# Reading a nanobody interface, mutant by mutant

The target is a sporulation protein from Macrococcus.

Target sequence: MFKNLLSSIGFDDVAVDTRINQQTYHPDDTIEGLIELKGNVNHIEYIEVQLIERTENQDDTSDFSTFDTVLNKVHLTPETGQDIHFQLDEKRDIQSIDNQFFIMTHVSISNSIDAYDEDEIFFSQS

Starting nanobody, numbered sequentially along the chain: QVQLVESGGGLVQPGGSLRLSCAASGWPLGKYVMNWVRQPPGKGLEWVSGISQDGSEKTYADSVEGRFTIIRDNDKKMVYLQMTSLKTEDTAVYYCAREFPIKGKKKRGPRGVEGQGTQVTVSS

Here is the predicted structure of the unmutated complex.
Amino acid sequence: MFKNLLSSIGFDDVAVDTRINQQTYHPDDTIEGLIELKGNVNHIEYIEVQLIERTENQDDTSDFSTFDTVLNKVHLTPETGQDIHFQLDEKRDIQSIDNQFFIMTHVSISNSIDAYDEDEIFFSQS
Amino acid sequence: QVQLVESGGGLVQPGGSLRLSCAASGWPLGKYVMNWVRQPPGKGLEWVSGISQDGSEKTYADSVEGRFTIIRDNDKKMVYLQMTSLKTEDTAVYYCAREFPIKGKKKRGPRGVEGQGTQVTVSS
């Protein structure tokens, strides 16, 4: 039985839920969280957690609306049966704290469409 | 780990040519649609060009079509942007970006700018 065939036609194999320790941070804070994975985790190649600054696409003629700039990231190896802890250190070059920011979890899956989760966060000077 | 490194920028006169390079490491380049994105001085990011996973489909912004060519070499983990007939309005920092699909099929995913970019300056 080839489970990979079902995955490669867009069937969802893996669900990812990322939980972060705060919703609002100072720009120099360490960001910590946990990743919960459900489903067929055997085909996961790697997990990457990215801090994203999202800005508007200025080109009205294209078919997408936003750009993401990756401010910081960590590469994680999947582990069986346990939540995965991550840390994003304070090294980041924020363009404007008034932009939108996200923690994006990217799960790279062999022979299938990747999975990802986004969680909005905020930065504040106070 | 996973990196994208842009290079090949420089100072060139109008009408000149440059070839930008984007080196990927730590992941299989051929899995992703790749894009070039640029940021002109004092402006936001704008999309320049995209190329499908196997290189069979290429797309360009109206402002660069006919002058720029996007190329990929998956074996060498490289994406290129061949630029000709350069204009002063092409002055920008150029970034190579992975396209991440959104679940569902309604819109193309965001362009993840990950590198430091390479500066192109077109000036007489």

All structures and binding outcomes here are computational estimates, and none has been measured.

## The CDR1 loop

What does Trp27Arg do in the nanobody's CDR1? It is predicted to destabilize the complex, so the starting design remains the reference, the best version so far. Neither version docks convincingly, which leaves no contacts to explain the difference.

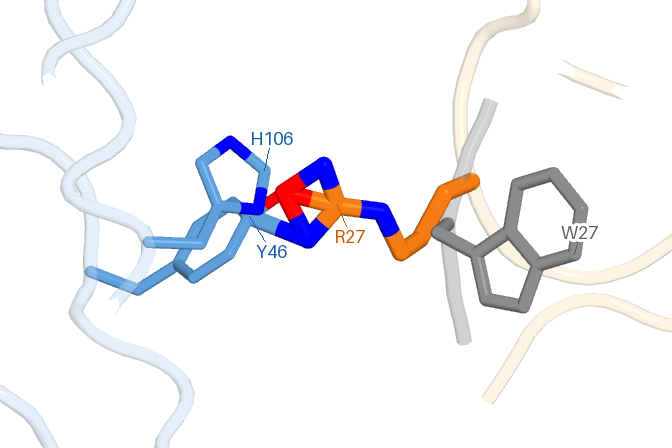
Trp27Arg, with the old side chain in gray, the new one in orange, and target residues Tyr46 and His106 in blue. Throughout, dashed lines are the polar contacts of just the one model drawn; a bond that most other predictions lack is treated as absent in the text.

## CDR3 and the target strand around Asp68

How does Pro110Ile fare in CDR3? It is predicted to stabilize the complex and becomes the reference. The nanobody now takes a defined position, with Ile110 resting against the target's Phe64 and Phe67 and forming backbone hydrogen bonds with its Thr66 and Asp68. Proline is rigid and lacks a backbone NH, so removing it may let the loop fit along this strand.

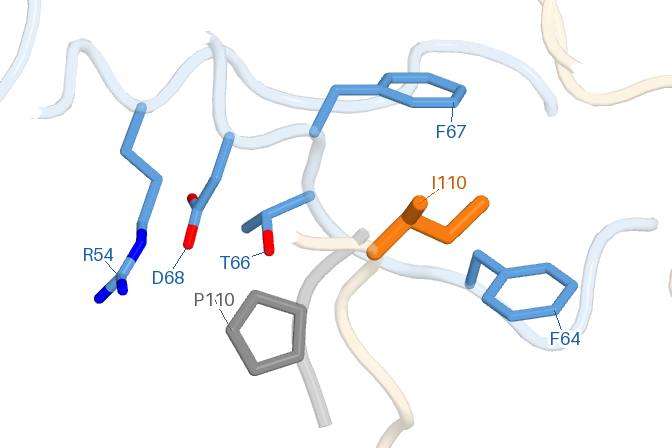
Pro110Ile beside target residues Phe64, Thr66, Phe67 and Asp68.

What follows from Arg111Gln, one residue along? Predicted stability is about the same, and arginine stays. Arg111 forms salt bridges with the target's Asp68 and Glu118 but sits near its positively charged Arg54. Glutamine gives up both attraction and repulsion, still touches Asp68 and hydrogen bonds to target Gln50, so the changes may cancel.

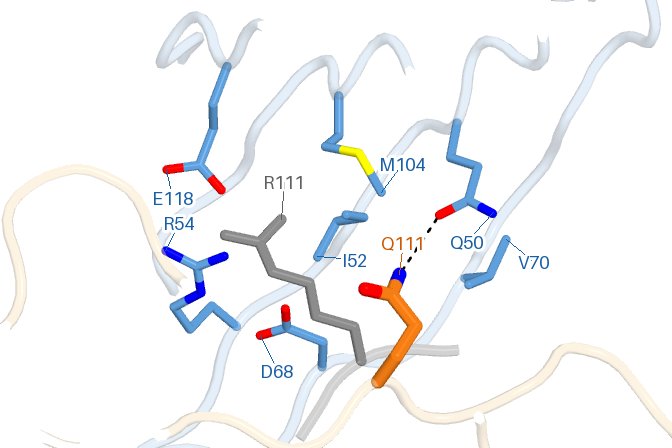
Arg111Gln among target residues Gln50, Arg54, Asp68 and Glu118.

How does the loop respond to Gly109Pro? The mutation is predicted to destabilize the complex and is dropped. Glycine only grazes the target's Phe64 and Thr66, yet with proline the docking becomes uncertain. The loop may need flexibility or a small residue here.

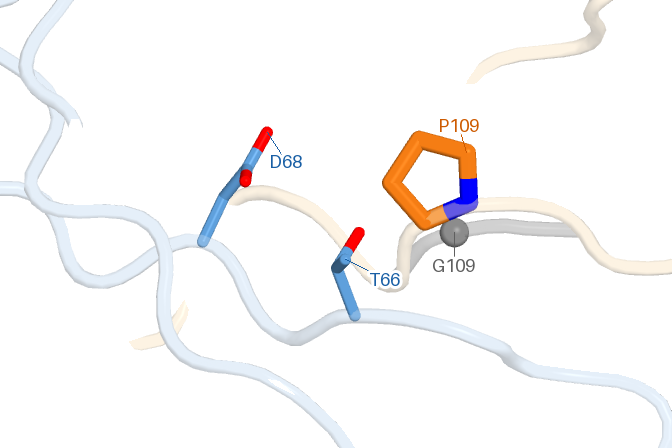
Gly109Pro near target residues Thr66 and Asp68.

Does Arg108Met make a difference? The modelled complex is about as stable as before, so Arg108 remains. Both residues lie against target Phe64 and share a backbone hydrogen bond with target Ser65, suggesting that the charge matters little. A new contact between nanobody Ile102 and target Thr66 brings no net gain.

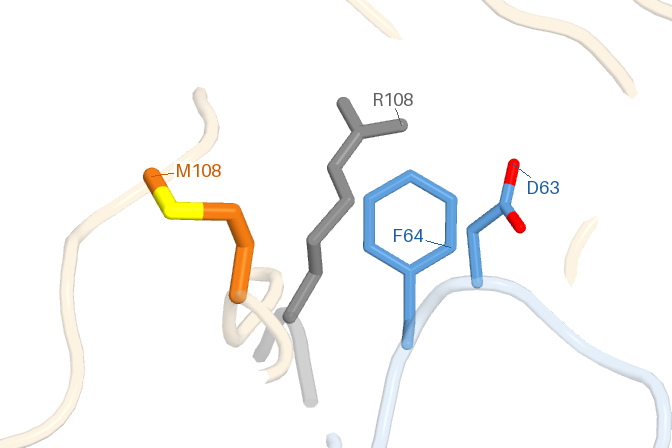
Arg108Met next to target residues Asp63 and Phe64.

What about Gly109Leu? It is predicted to destabilize the complex severely, and glycine is retained. The light contact with target Phe64 and Thr66 gives way to a nanobody with no reliable placement. Leucine may be too bulky for this bend in the loop.

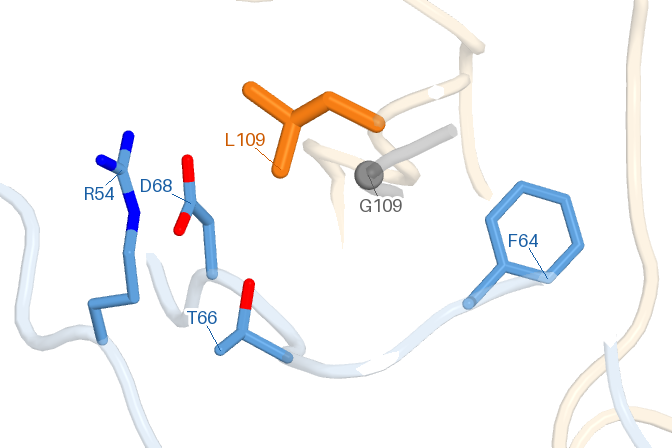
Gly109Leu with target residues Arg54, Phe64, Thr66 and Asp68.

What does the pair Phe100Met + Gly109Ala do? It leaves predicted stability essentially unchanged and is not kept. Methionine preserves phenylalanine's contacts with target His106 and Tyr116 but loses Met104, while alanine brushes target Phe64 and Thr66 as glycine does. Nanobody Lys103 also gains a salt bridge to target Asp117. Both mutations seem tolerated, although their effects could offset each other.

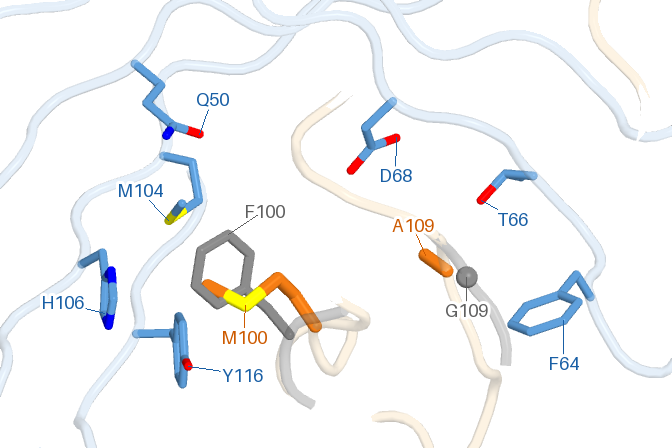
Phe100Met + Gly109Ala with target residues Phe64, Thr66, Met104, His106 and Tyr116.

How does Ile110Thr compare? It is predicted to be roughly neutral, so isoleucine stays. Threonine loses the packing against target Phe64 and Phe67 and the backbone pairing, but touches and hydrogen bonds to target Asp68, which nanobody Arg111 no longer packs against. Since two such different residues serve, the earlier gain may owe more to removing proline than to adding isoleucine.

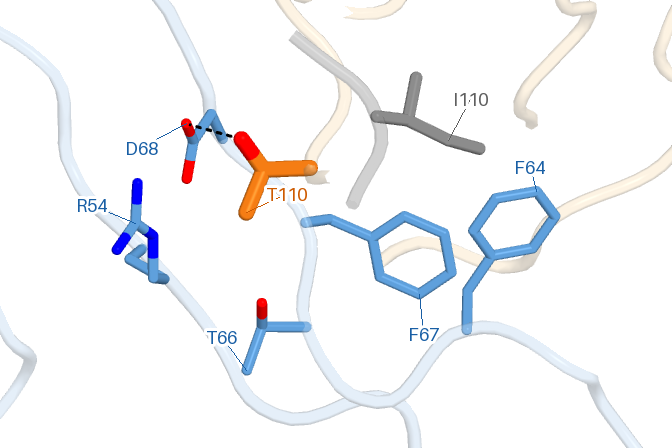
Ile110Thr alongside target residues Phe64, Thr66, Phe67 and Asp68.

What happens when Gly112Phe adds a ring? Computed stability hardly moves, and the reference stands. Like glycine, phenylalanine only skims target Asp68 and Val70. Elsewhere, nanobody Phe100 loses target Met104, and nanobody Val113 and Glu114 lose their contacts with Val70. The extra bulk apparently finds nothing useful to bury against.

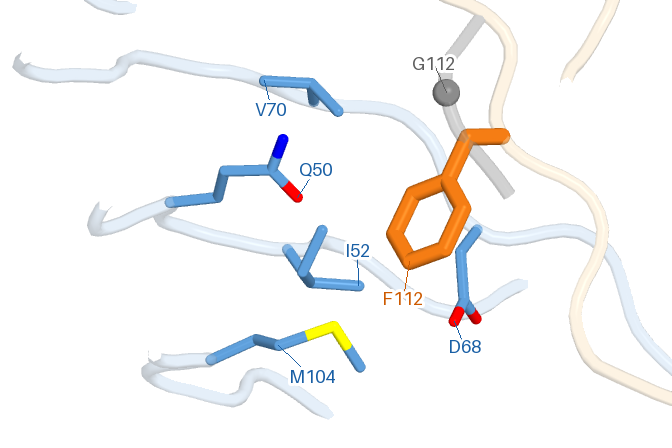
Gly112Phe near target residues Asp68, Val70 and Met104.

And a ring next door, with Arg111Tyr? This mutant is predicted to destabilize the complex and is set aside. Arginine's salt bridges to target Asp68 and Glu118 are gone, and no dependable binding mode emerges. Neutral glutamine is tolerated here, so tyrosine's shape is a likelier cause than the missing charge.

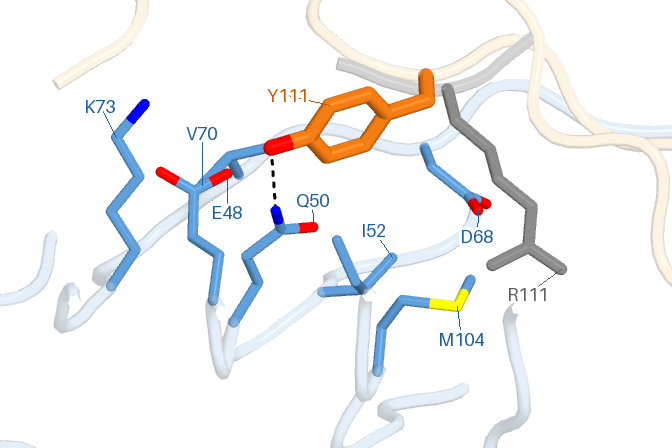
Arg111Tyr with target residues Gln50, Ile52, Asp68 and Val70.

## CDR1, CDR3 and the flank of CDR2

What comes of changing CDR1 and CDR3 together, with Tyr32Phe + Gly112Thr? The pair is predicted to stabilize the complex greatly, and both mutations enter the reference. Phe32 keeps tyrosine's packing against target His106 but gives up its hydrogen bond to target Asp114. Thr112 settles against target Asp68, which glycine hardly reaches.

The whole nanobody also shifts. Its Ile110 trades target Phe64 for packing against Asp68, while its Arg111 picks up Phe64 and a backbone hydrogen bond with Asp68. Hydrogen bonds from nanobody Lys31 to target Ser112 and from nanobody Arg108 to target Ser65 disappear. The new seating may explain the gain, but neither mutation can be credited alone.

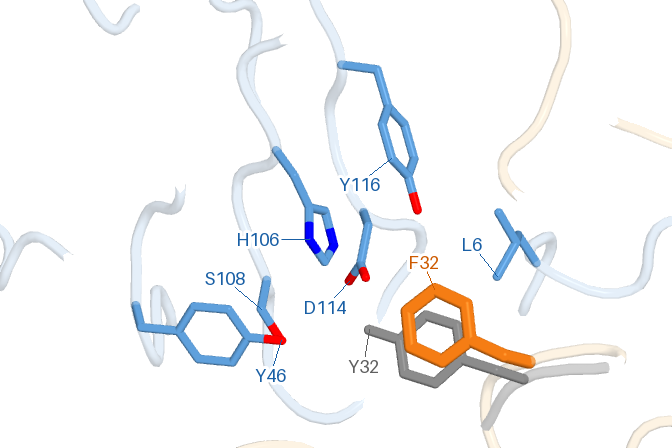
Tyr32Phe among target residues Tyr46, His106, Asp114 and Tyr116.

Does Thr59Tyr, at the edge of CDR2, have an effect? The prediction shows no real change, and threonine remains. Neither side chain makes lasting contact with the target, which probably explains why.

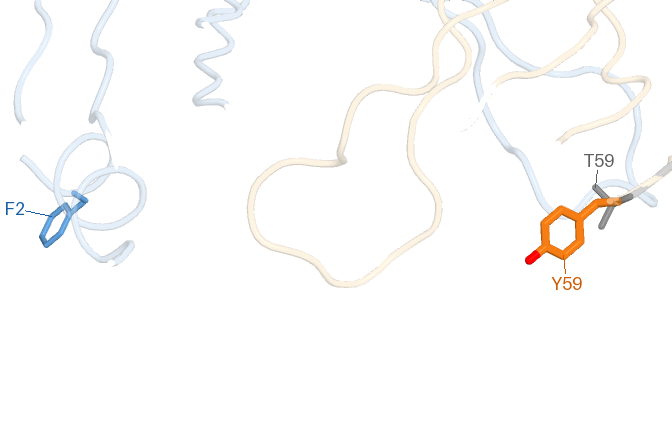
Thr59Tyr with target residue Phe2.

## CDR3 along target residues Phe64 to Val70

How does the conservative swap Arg111Lys turn out? It is predicted to destabilize the complex and is discarded. Both residues lie against target Phe64 and Phe67 and pair with the backbone of target Asp68, so the contacts do not explain the loss.

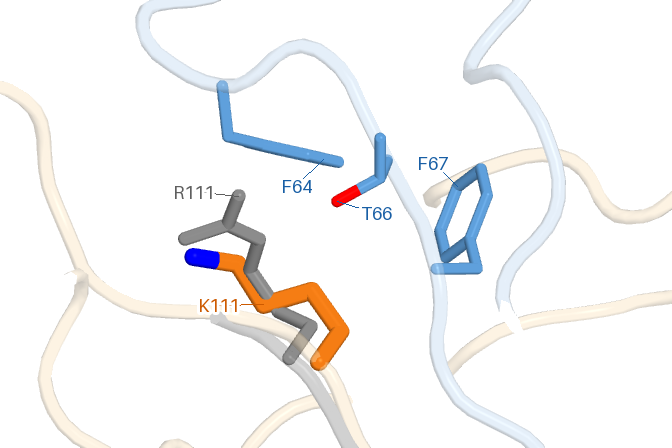
Arg111Lys beside target residues Phe64, Thr66 and Phe67.

What about Arg111Leu at the same spot? Leucine is predicted to stabilize the complex and joins the reference. It keeps the backbone bond to target Asp68 and the packing against Phe64 and Phe67, although nanobody Trp47 and Ile110 lose touch with Phe67. A nonpolar side chain plausibly suits these aromatic rings better than arginine or lysine, whose charged tips prefer water.

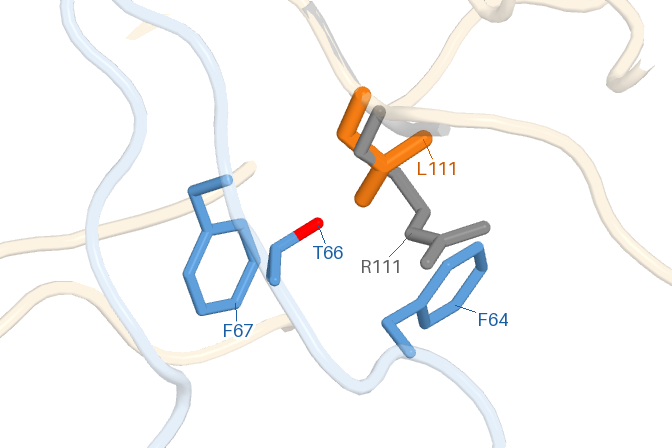
Arg111Leu beside target residues Phe64, Thr66 and Phe67.

What does Val113Arg change? Predicted stability stays about level, so valine is kept. Both residues form backbone hydrogen bonds with target Asp68 and Val70. Arginine adds packing and a hydrogen bond to target Thr69, while nanobody Phe100 loses target His106. The main chain seems to do most of the work at this position.

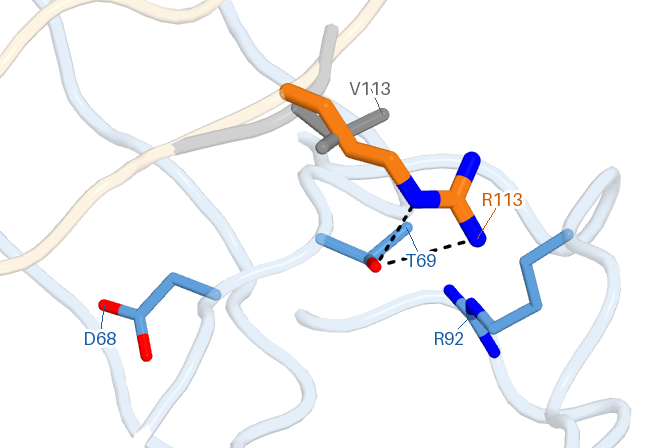
Val113Arg near target residues Asp68, Thr69 and Arg92.

How does the interface take Thr112Glu? The mutation is predicted to destabilize the complex, and threonine stays. Glutamate leaves target Asp68 to touch Val70 and hydrogen bond with Gln50, and nanobody Glu114 no longer sits close to the like-charged target Glu48. These apparent gains may be outweighed by losing threonine's packing and bringing another acid near Asp68.

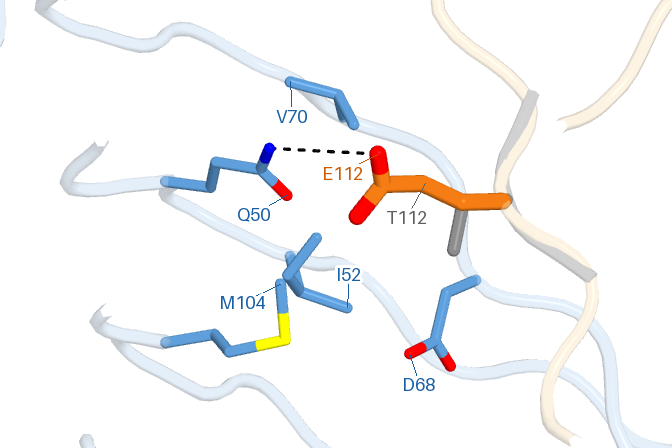
Thr112Glu among target residues Gln50, Asp68 and Val70.

What is the effect of Arg108Tyr + Gly109Lys? Together they are predicted to destabilize the complex sharply, and neither is kept. Tyr108 lets go of target Phe64, while Lys109 leans on that ring more than glycine does. A large residue at 109 may again distort the loop, though the two effects cannot be separated.

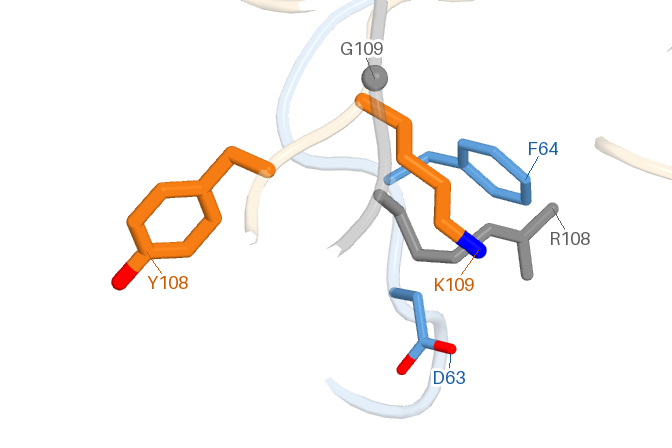
Arg108Tyr + Gly109Lys next to target residues Asp63 and Phe64.

## The interface as a whole

The highest-ranked design carries Tyr32Phe + Pro110Ile + Arg111Leu + Gly112Thr. It docks confidently in the model and is predicted to form a far more stable complex than the starting nanobody.

Its sequence: QVQLVESGGGLVQPGGSLRLSCAASGWPLGKFVMNWVRQPPGKGLEWVSGISQDGSEKTYADSVEGRFTIIRDNDKKMVYLQMTSLKTEDTAVYYCAREFPIKGKKKRGILTVEGQGTQVTVSS

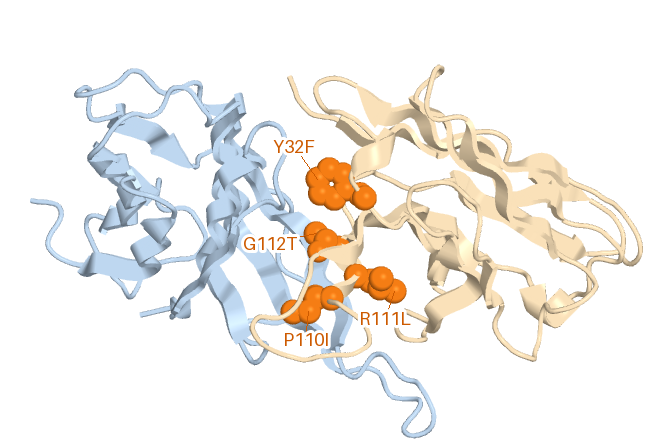
The final complex, with the target in pale blue, the nanobody in pale orange, and side chains that differ from the start as orange spheres.

For this target, the predictions favor a CDR3 that runs along its strand, with nanobody residues 111 and 113 pairing with the backbone of target Asp68, and 113 also with Val70. Leucine is the preferred side chain tried at 111, where it meets target Phe64 and Phe67. The nanobody's framework adds nonpolar cover, with Trp47 on Phe64 and Val37 and Leu45 on Phe67. Its Ile110 and Thr112 both rest against Asp68.

A second patch uses rings: nanobody Phe32, Phe100 and Pro101 together cover target Met104, His106 and Tyr116. Salt bridges surround it, from nanobody Lys31 to target Glu45 and Asp114, from nanobody Arg98 to target Glu48, and from nanobody Glu114 to target Lys73, although no mutant tests these directly.

The predictions also favor keeping nanobody position 109 small, as glycine or perhaps alanine. They disfavor proline at 109 or 110, tyrosine or lysine at 111, glutamate at 112 and arginine at 27, and they show no benefit from the larger side chains tried at 59 and 113.